# Antibody Fv variants against an excisionase-family DNA-binding protein

The target is an excisionase-family DNA binding domain protein from Actinomycetes.

Target sequence: MTIAHPNTAQRPGDPRAAAPRQAERLMTPGQVAALFNVNPKTVTRWAGAGLLGSVRTPGGHRRFRASEVFALLNQNTTQ

Starting Fv, with VH and VL each numbered sequentially: VH: QVQLVQSGAEVKKPGASVKVSCKAFGYTSIHAAIHWVRQAPGQGLEWVGWISLLEGPTNYAQKFQGRVTMTRDTSISTAYMELSRLRSDDTAVYYCARKRPHNPGLDIWGQGTMVTVSS VL: DIQMTQSPSSVSASVGDRVTIACRASESVLELLNWYQQRPGKAPQLLIYAASRLQSGVPSRFSGSGSGTDFTLTINSLQPEDFATYYCQQALPEPSTFGGGTKLEIK

In silico complex, binder last:
């Protein structure tokens, strides 16, 4: 294994344990806004109205679970 | 059915600006966005940015920040892209394309506008 | 910026063949990966969106698969009109980026 993935045995500090497949599945208000063609403030308004669940970072910034965003996307694919 | 029709080809000198229009015919929801994508001769596709038709936010790729402005006039169903301080490597076909909400793809494309920048 | 690596850059095939085109993202793009067909002198046309969803009006011989970083476009039973250049595109995060293209040529 090269330096890019040096843990040949995937043991201590396993790079795949930190790999994107298990890593952050949160989206920013801006990313959600780009997906739905709206202003980021509109996405924040949806969260405040309970139309889309959100969590906050320690710094107080809203984040959105990708699975919930994609579920909303799939509900409206026939529009 | 929806169709995007773009303004005609432009020939410009370095340092000039160009403004390309993209008019929608047929029904297009005001909840759509217009993306701009360019293609240099013989090359692949490069994303420039997008504008929301309803709310007016724009987002530009960093390499175009400060040189590109996207606007729209919803009363005539038209979006615009203006690129300033043109240089020869801006020579490309510029496409507008529709993105519907909830669909990450660009499902309707204009015919393209060739912009040639030469001294 | 996310680098999209598309392979192969070209492929020669015959009518009736099965063709597979790969697209790899430098980091996860979830399922936000689209495929386009571009015939010479024409605008691109959407084939597949959100990794695997077939765009309305696109023949069912086209299919897409993958998630995260590795994606595939498959064309079953190649037809004469399928000889074109194919591009993948990641939609988010911005800037949106395209693969370098795969030119599909008549053998």
């Amino acid at each position: 294994m090269t330096i890019a993935h040096p843990n040949t045995a995937q043991r201590p500090g396993d790079p795949r344990a930190a790999a994107p497949r298990q890593a952050e599945r949160l989206m920013t208000p801006g990313q959600v806004a780009a997906l739905f063609n709206v202003n980021p403030k509109t996405v924040t308004r949806w969260a405040g109205a309970g139309l889309l669940g959100s969590v906050r970072t320690p710094g107080g910034h809203r984040r959105f679970r990708a699975s919930e965003v994609f579920a909303l996307l799939n509900q409206n694919t026939t529009q | 059915q929806v169709q995007l029709v773009q303004s005609g080809a432009e020939v410009k000198k370095p340092g000039a600006s160009v403004k390309v229009s993209c008019k929608a015919f047929g029904y297009t929801s005001i909840h759509a966005a217009i993306h701009w994508v360019r293609q240099a001769p013989g090359q692949g596709l490069e994303w420039v940015g997008w504008i929301s038709l309803l709310e007016g936010p724009t987002n530009y790729a960093q390499k175009f920040q400060g040189r590109v402005t996207m606007t729209r006039d919803t009363s005539i169903s038209t979006a615009y892209m203006e690129l300033s301080r043109l240089r020869s490597d801006d020579t490309a076909v510029y496409y507008c394309a529709r993105k519907r909400p909830h669909n990450p793809g660009l499902d309707i494309w204009g015919q393209g506008t060739m912009v040639t920048v030469s001294s | 910026d996310i680098q999209m690596t598309q392979s192969p850059s070209s492929v020669s095939a015959s009518v009736g063949d099965r063709v597979t085109i790969a697209c790899r993202a430098s980091e996860s793009v979830l399922e936000l990966l689209n495929w386009y067909q571009q015939r010479p002198g024409k605008a691109p046309q959407l084939l597949i969106y959100a990794a695997s969803r077939l765009q309305s009006g696109v023949p069912s011989r086209f299919s897409g698969s993958g998630s995260g970083t590795d994606f595939t476009l498959t064309i079953n039973s190649l037809q004469p009109e399928d000889f074109a250049t194919y591009y993948c595109q990641q939609a988010l995060p911005e800037p949106s980026t395209f693969g370098g293209g795969t030119k599909l040529e008549i053998k």

All structures and binding outcomes here are computed, not measured.

## Round 1: VH K99T and P101R

In CDR-H3, K99 hydrogen-bonds to target N37 and the L35 backbone, while P101 rests against target F36. Relative to the parent, here the starting Fv, predicted binding deteriorates sharply. No reliable pose emerges, and the effects of the two edits cannot be separated.

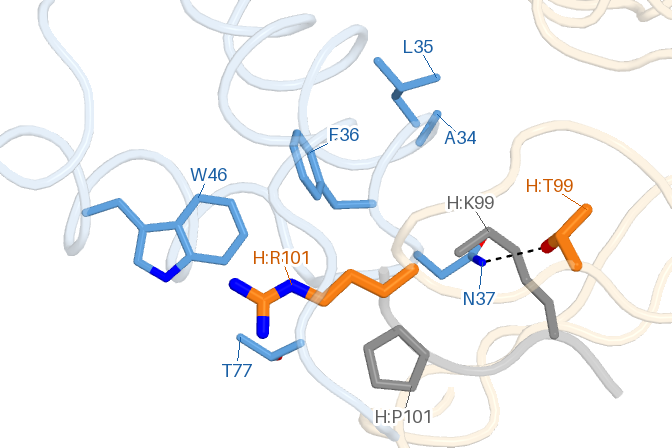
VH K99T and P101R near target A34 to N37, with old side chains gray, new ones orange and target residues blue. These views use one predicted model apiece and draw its polar contacts as dashes; the text goes by what most predictions agree on, which may be fewer bonds.

## Round 2: VL R53Y

R53 in CDR-L2 grazes target N74. In the R53Y variant, the modelled interaction is essentially preserved. Tyrosine makes the same marginal contact, which probably contributes little, and the parent stands.

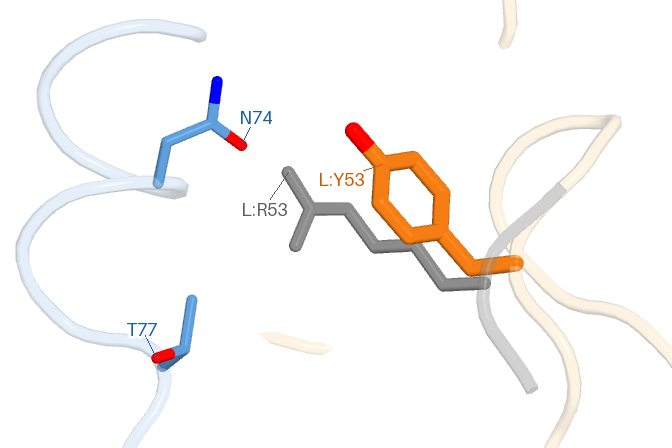
VL R53Y near target N74 and T77.

## Round 3: VL E94M

E94 in CDR-L3 lies just within reach of target A34. With E94M, predicted binding goes down steeply. The Fv cannot be placed with confidence, a result that so slight a contact does not explain.

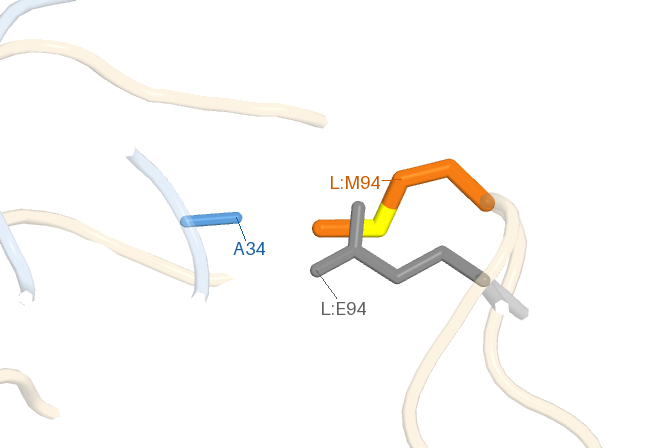
VL E94M beside target A34.

## Round 4: VH H102L

H102 in CDR-H3 lies against target F36, L73 and N76. Relative to the parent, predicted binding improves, and H102L is carried forward. Leucine contacts target L35, F36 and L72 and forms a backbone-to-backbone hydrogen bond with L35. Elsewhere, VH K99 gains a bond to the target A34 backbone, while VL E31 and R53 meet target F70 and L73, respectively. An aliphatic side chain probably suits this nonpolar helical surface better than the polar imidazole.

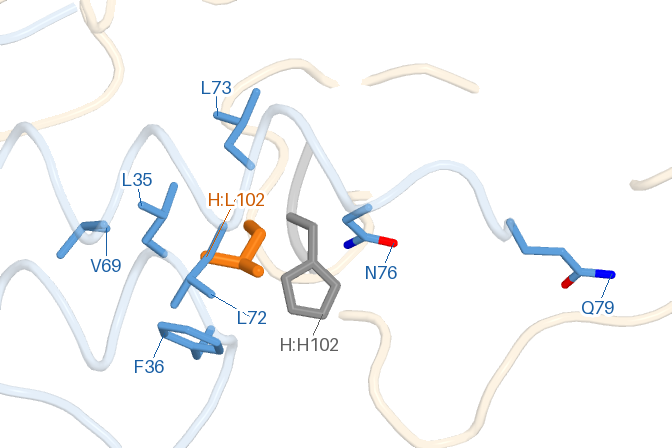
VH H102L among target L35, F36, L72, L73 and N76.

## Round 5: VH L102M

L102 sits against target L35, F36 and L72. In the L102M variant, the predicted interaction is weakened. Methionine keeps these contacts and also reaches target V69, L73 and N76. Its flexibility may cost more than the extra reach returns.

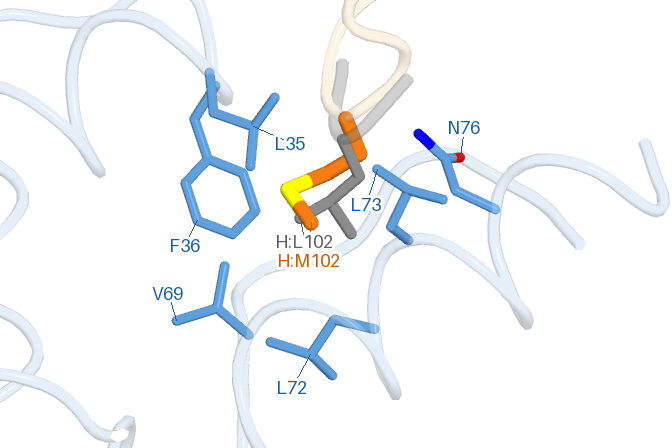
VH L102M among target L35, F36, V69, L72, L73 and N76.

## Round 6: VH S29T

S29 in CDR-H1 brushes the target's terminal Q79. With S29T, predicted binding stays about level. Threonine finds no stable contact, suggesting a peripheral position, and the edit is not kept.

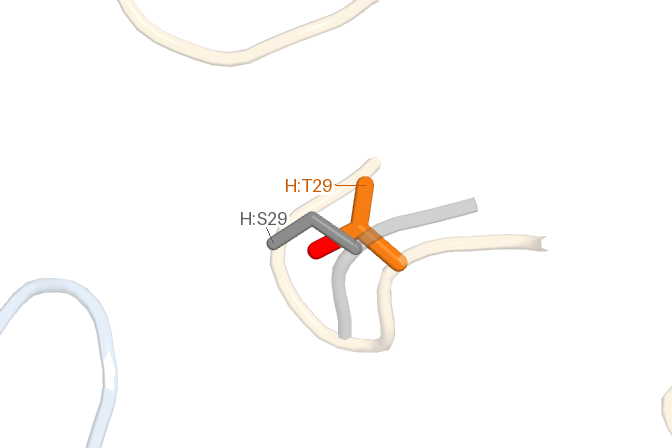
VH S29T, with no target residue near enough to show.

## Round 7: VH L102R

The parent's L102 covers target L35, F36 and L72. For L102R, computed binding deteriorates. Arginine keeps the backbone bond and touches target F36 and L73, but packing against L35 and L72 disappears, and VL R53 loses target L73. A long, charged side chain seems less suited to this hydrophobic patch than compact leucine.

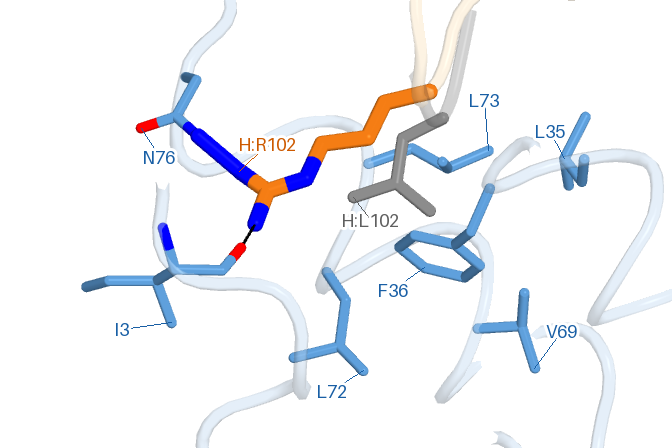
VH L102R near target L35, F36, L72 and L73.

## Round 8: VH A32Y and K99W

A32 in CDR-H1 skims target N37, while K99 bonds to N37 and the target backbone at A34 and L35. In this variant, the modelled interaction is greatly weakened, with no dependable pose. Either bulky ring could crowd the region around N37.

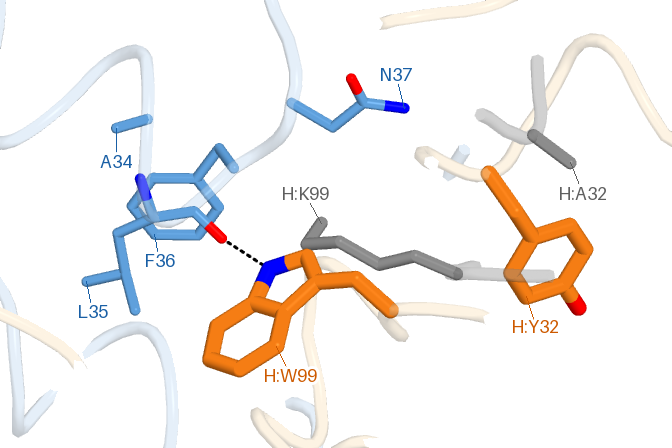
VH A32Y and K99W near target A34 to N37.

## Round 9: VH K99L

K99 packs against target L35 besides bonding to A34, L35 and N37. With K99L, predicted binding drops steeply, and the pose is uncertain. This edit isolates the lysine. Its ammonium group probably anchors the loop to carbonyl oxygens at the end of a target helix, which leucine cannot do.

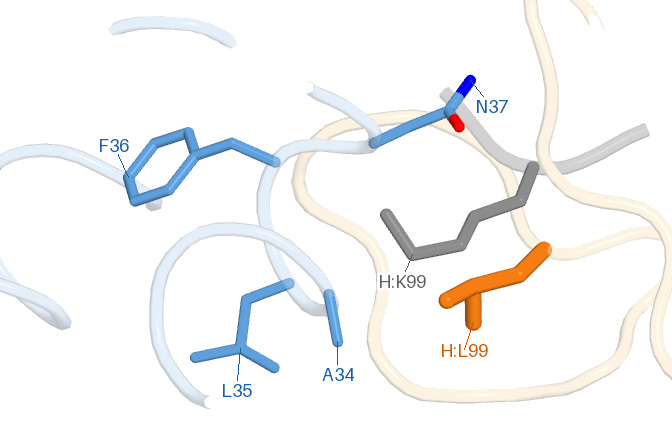
VH K99L near target A34 to N37.

## Round 10: VH P101R

P101 contacts target F36 and, in this parent, bonds through its backbone to target N76. Relative to the parent, predicted binding improves, and P101R is retained. Arginine still packs against F36 and adds a hydrogen bond to its backbone, a plausible source of the gain. This points to K99T as the likely liability in round 1, although the parent differs.

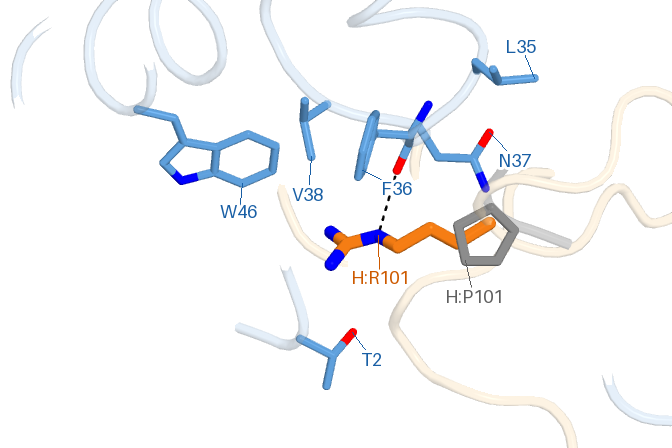
VH P101R near target L35 to V38 and W46.

## Round 11: VH E55Y and K99D

E55 in CDR-H2 touches target V38 and bonds to T42 and the N39 backbone, while K99 holds target A34, L35 and N37. In this variant, the predicted interaction is severely weakened, and no trustworthy pose results. Aspartate cannot replace lysine as a hydrogen-bond donor, which could suffice as an explanation, so the effect of E55Y remains unknown.

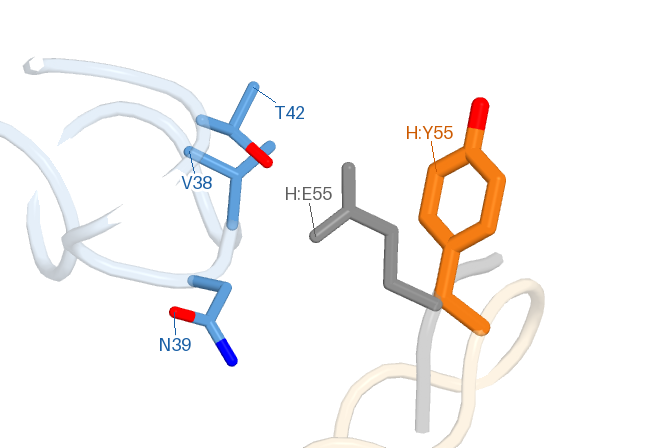
VH E55Y, laid onto the parent's pose, near target V38, N39 and T42.

## Round 12: VH S52N and R100G

S52 in CDR-H2 bonds to the target N37 backbone, and R100 in CDR-H3 lightly touches target L35, N37 and T78. With both edits, expected binding goes far down, leaving the pose unresolved. Asparagine may crowd N37, or glycine may loosen CDR-H3, but neither is tested alone.

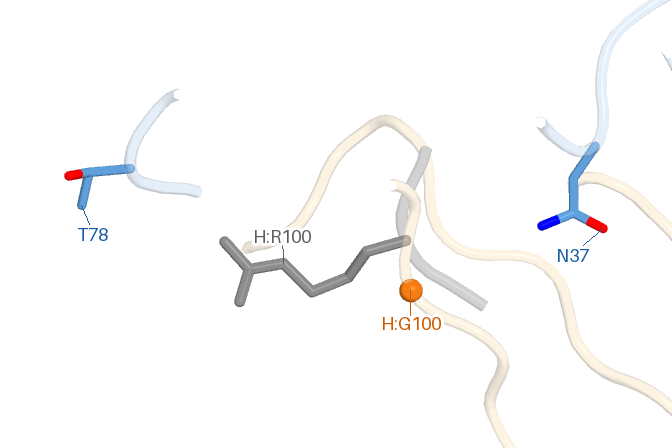
VH R100G near target N37 and T78.

## Round 13: VH P57Y and VL P93D

VH P57 in CDR-H2 only brushes target V38 and N39, as VL P93 in CDR-L3 does target Q31. Relative to the parent, predicted binding improves, and both edits are carried forward. Y57 lies against target N39 and P40, while D93 remains marginal. VH W50 shifts from target A34 to V38, VH S52 loses its bond to target N37, and VL R53 leaves target L73. The new aromatic packing may help, but neither edit can be credited separately.

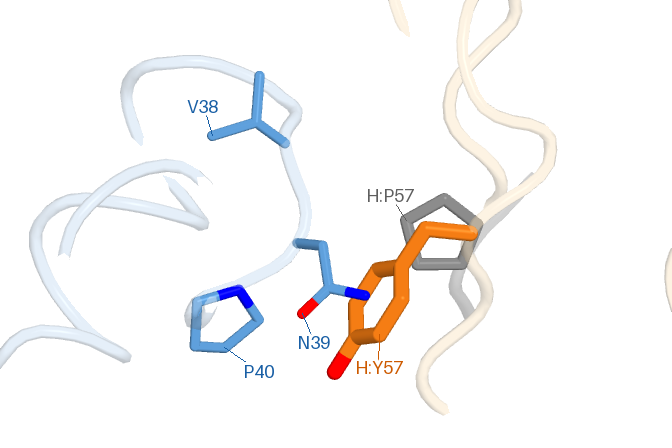
VH P57Y beside target V38, N39 and P40.

## Round 14: VH H31K and K99W

H31 in CDR-H1 bonds through its backbone to target N37, and K99 engages target A34, L35 and N37. In this variant, the computed interaction is much weakened. Both new residues keep their backbone bonds to N37, but lysine's other contacts vanish. VH P104 loses target L35, while VL L32 gains it. Given round 9, removing K99 is the likelier cause.

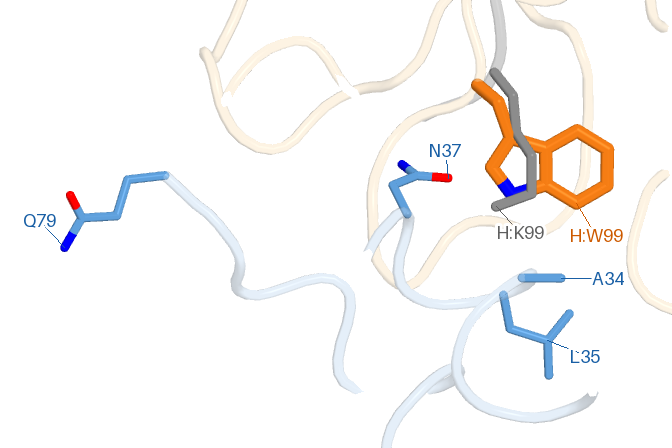
VH K99W near target A34, L35 and N37.

## Round 15: VL R53K

In this parent, R53 hydrogen-bonds to target N74. With R53K, predicted binding holds roughly steady. Lysine keeps that bond and adds packing against target L73. The two cations appear interchangeable here, and arginine stays.

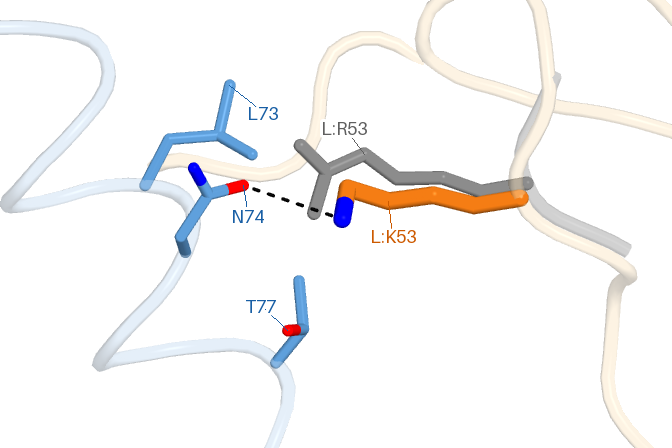
VL R53K near target L73, N74 and T77.

## Round 16: VL D93S

D93 makes only glancing contact with target Q31. Relative to the parent, modelled binding persists nearly unchanged, and D93S is not adopted. Serine hydrogen-bonds to Q31, perhaps merely replacing a bond to water.

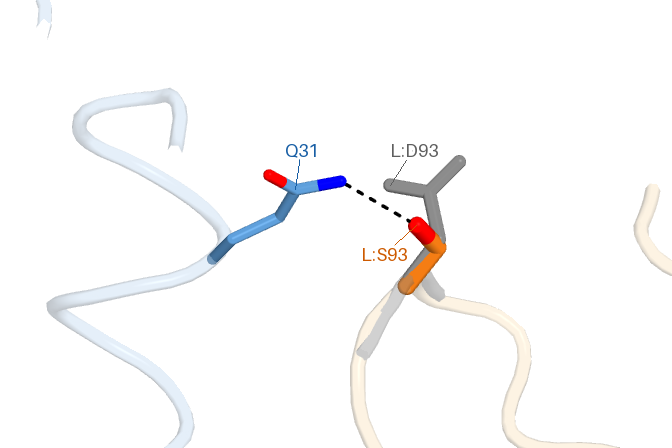
VL D93S beside target Q31.

## Round 17: VH A33I and VL D93N

VH A33 in CDR-H1 sits against target N37, and VL D93 grazes target Q31. In this variant, the predicted interaction is sharply weakened. I33 still touches N37, N93 bonds to Q31, and VH K99 and R101 add contacts with N37. However, VH H31 loses its N37 bond, and target V38 trades VH W50 and E55 for Y57. Isoleucine's bulk may distort the fit around N37, though its effect is not isolated.

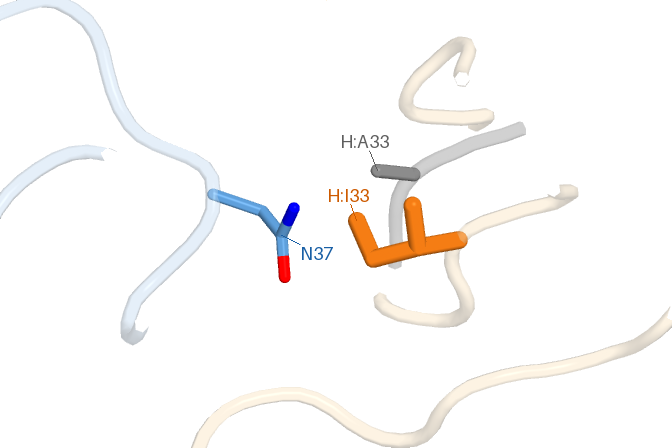
VH A33I beside target N37.

## Round 18: VL L92F

L92 in CDR-L3 rests on target Q31. With L92F, predicted binding stays about the same. Phenylalanine also reaches target M27, apparently to little benefit, and leucine remains.

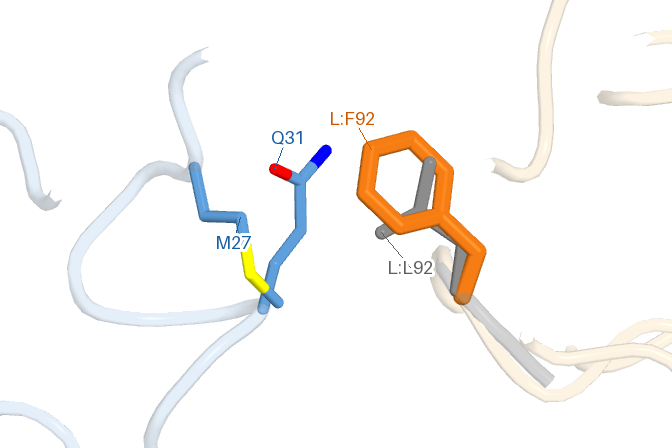
VL L92F near target M27 and Q31.

## VH P57Y, P101R and H102L with VL P93D

The round 13 variant carries these edits and ranks highest, with a confidently modelled interface and far better predicted binding than the start.

Final sequence: VH: QVQLVQSGAEVKKPGASVKVSCKAFGYTSIHAAIHWVRQAPGQGLEWVGWISLLEGYTNYAQKFQGRVTMTRDTSISTAYMELSRLRSDDTAVYYCARKRRLNPGLDIWGQGTMVTVSS VL: DIQMTQSPSSVSASVGDRVTIACRASESVLELLNWYQQRPGKAPQLLIYAASRLQSGVPSRFSGSGSGTDFTLTINSLQPEDFATYYCQQALDEPSTFGGGTKLEIK

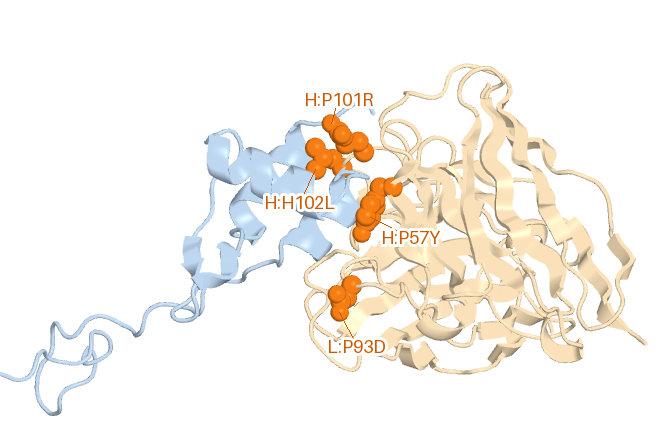
The final complex, with the target pale blue, the binder pale orange and side chains that differ from the start as orange spheres.

## What the target wants from a binder

The predictions favor a binder built around target A34 to P40. They call for lysine at VH 99, bonding to target A34, L35 and N37; every variant lacking it fares far worse. At VH 102, leucine suits the hydrophobic patch of target L35, F36 and L72 better than histidine, methionine or arginine. At VH 101, arginine is preferred to proline against target F36.

The favored design also surrounds target N37 and V38 with a small VH A33 and an aromatic VH W50. VH E55 bonds to target N39 and T42, and VH Y57, introduced only alongside VL P93D, covers target N39 and P40. VL L30, E31 and L32 pack around target F70, with E31 forming a salt bridge to target R25.

VH 29 and VL 53, 92 and 93 tolerate the single edits tried, and added contacts there bring no clear predicted gain. The predictions argue against replacing VH K99 and against VL E94M. On the weaker evidence of paired edits, they also discourage bulk at VH 33 and combining VH S52N with R100G.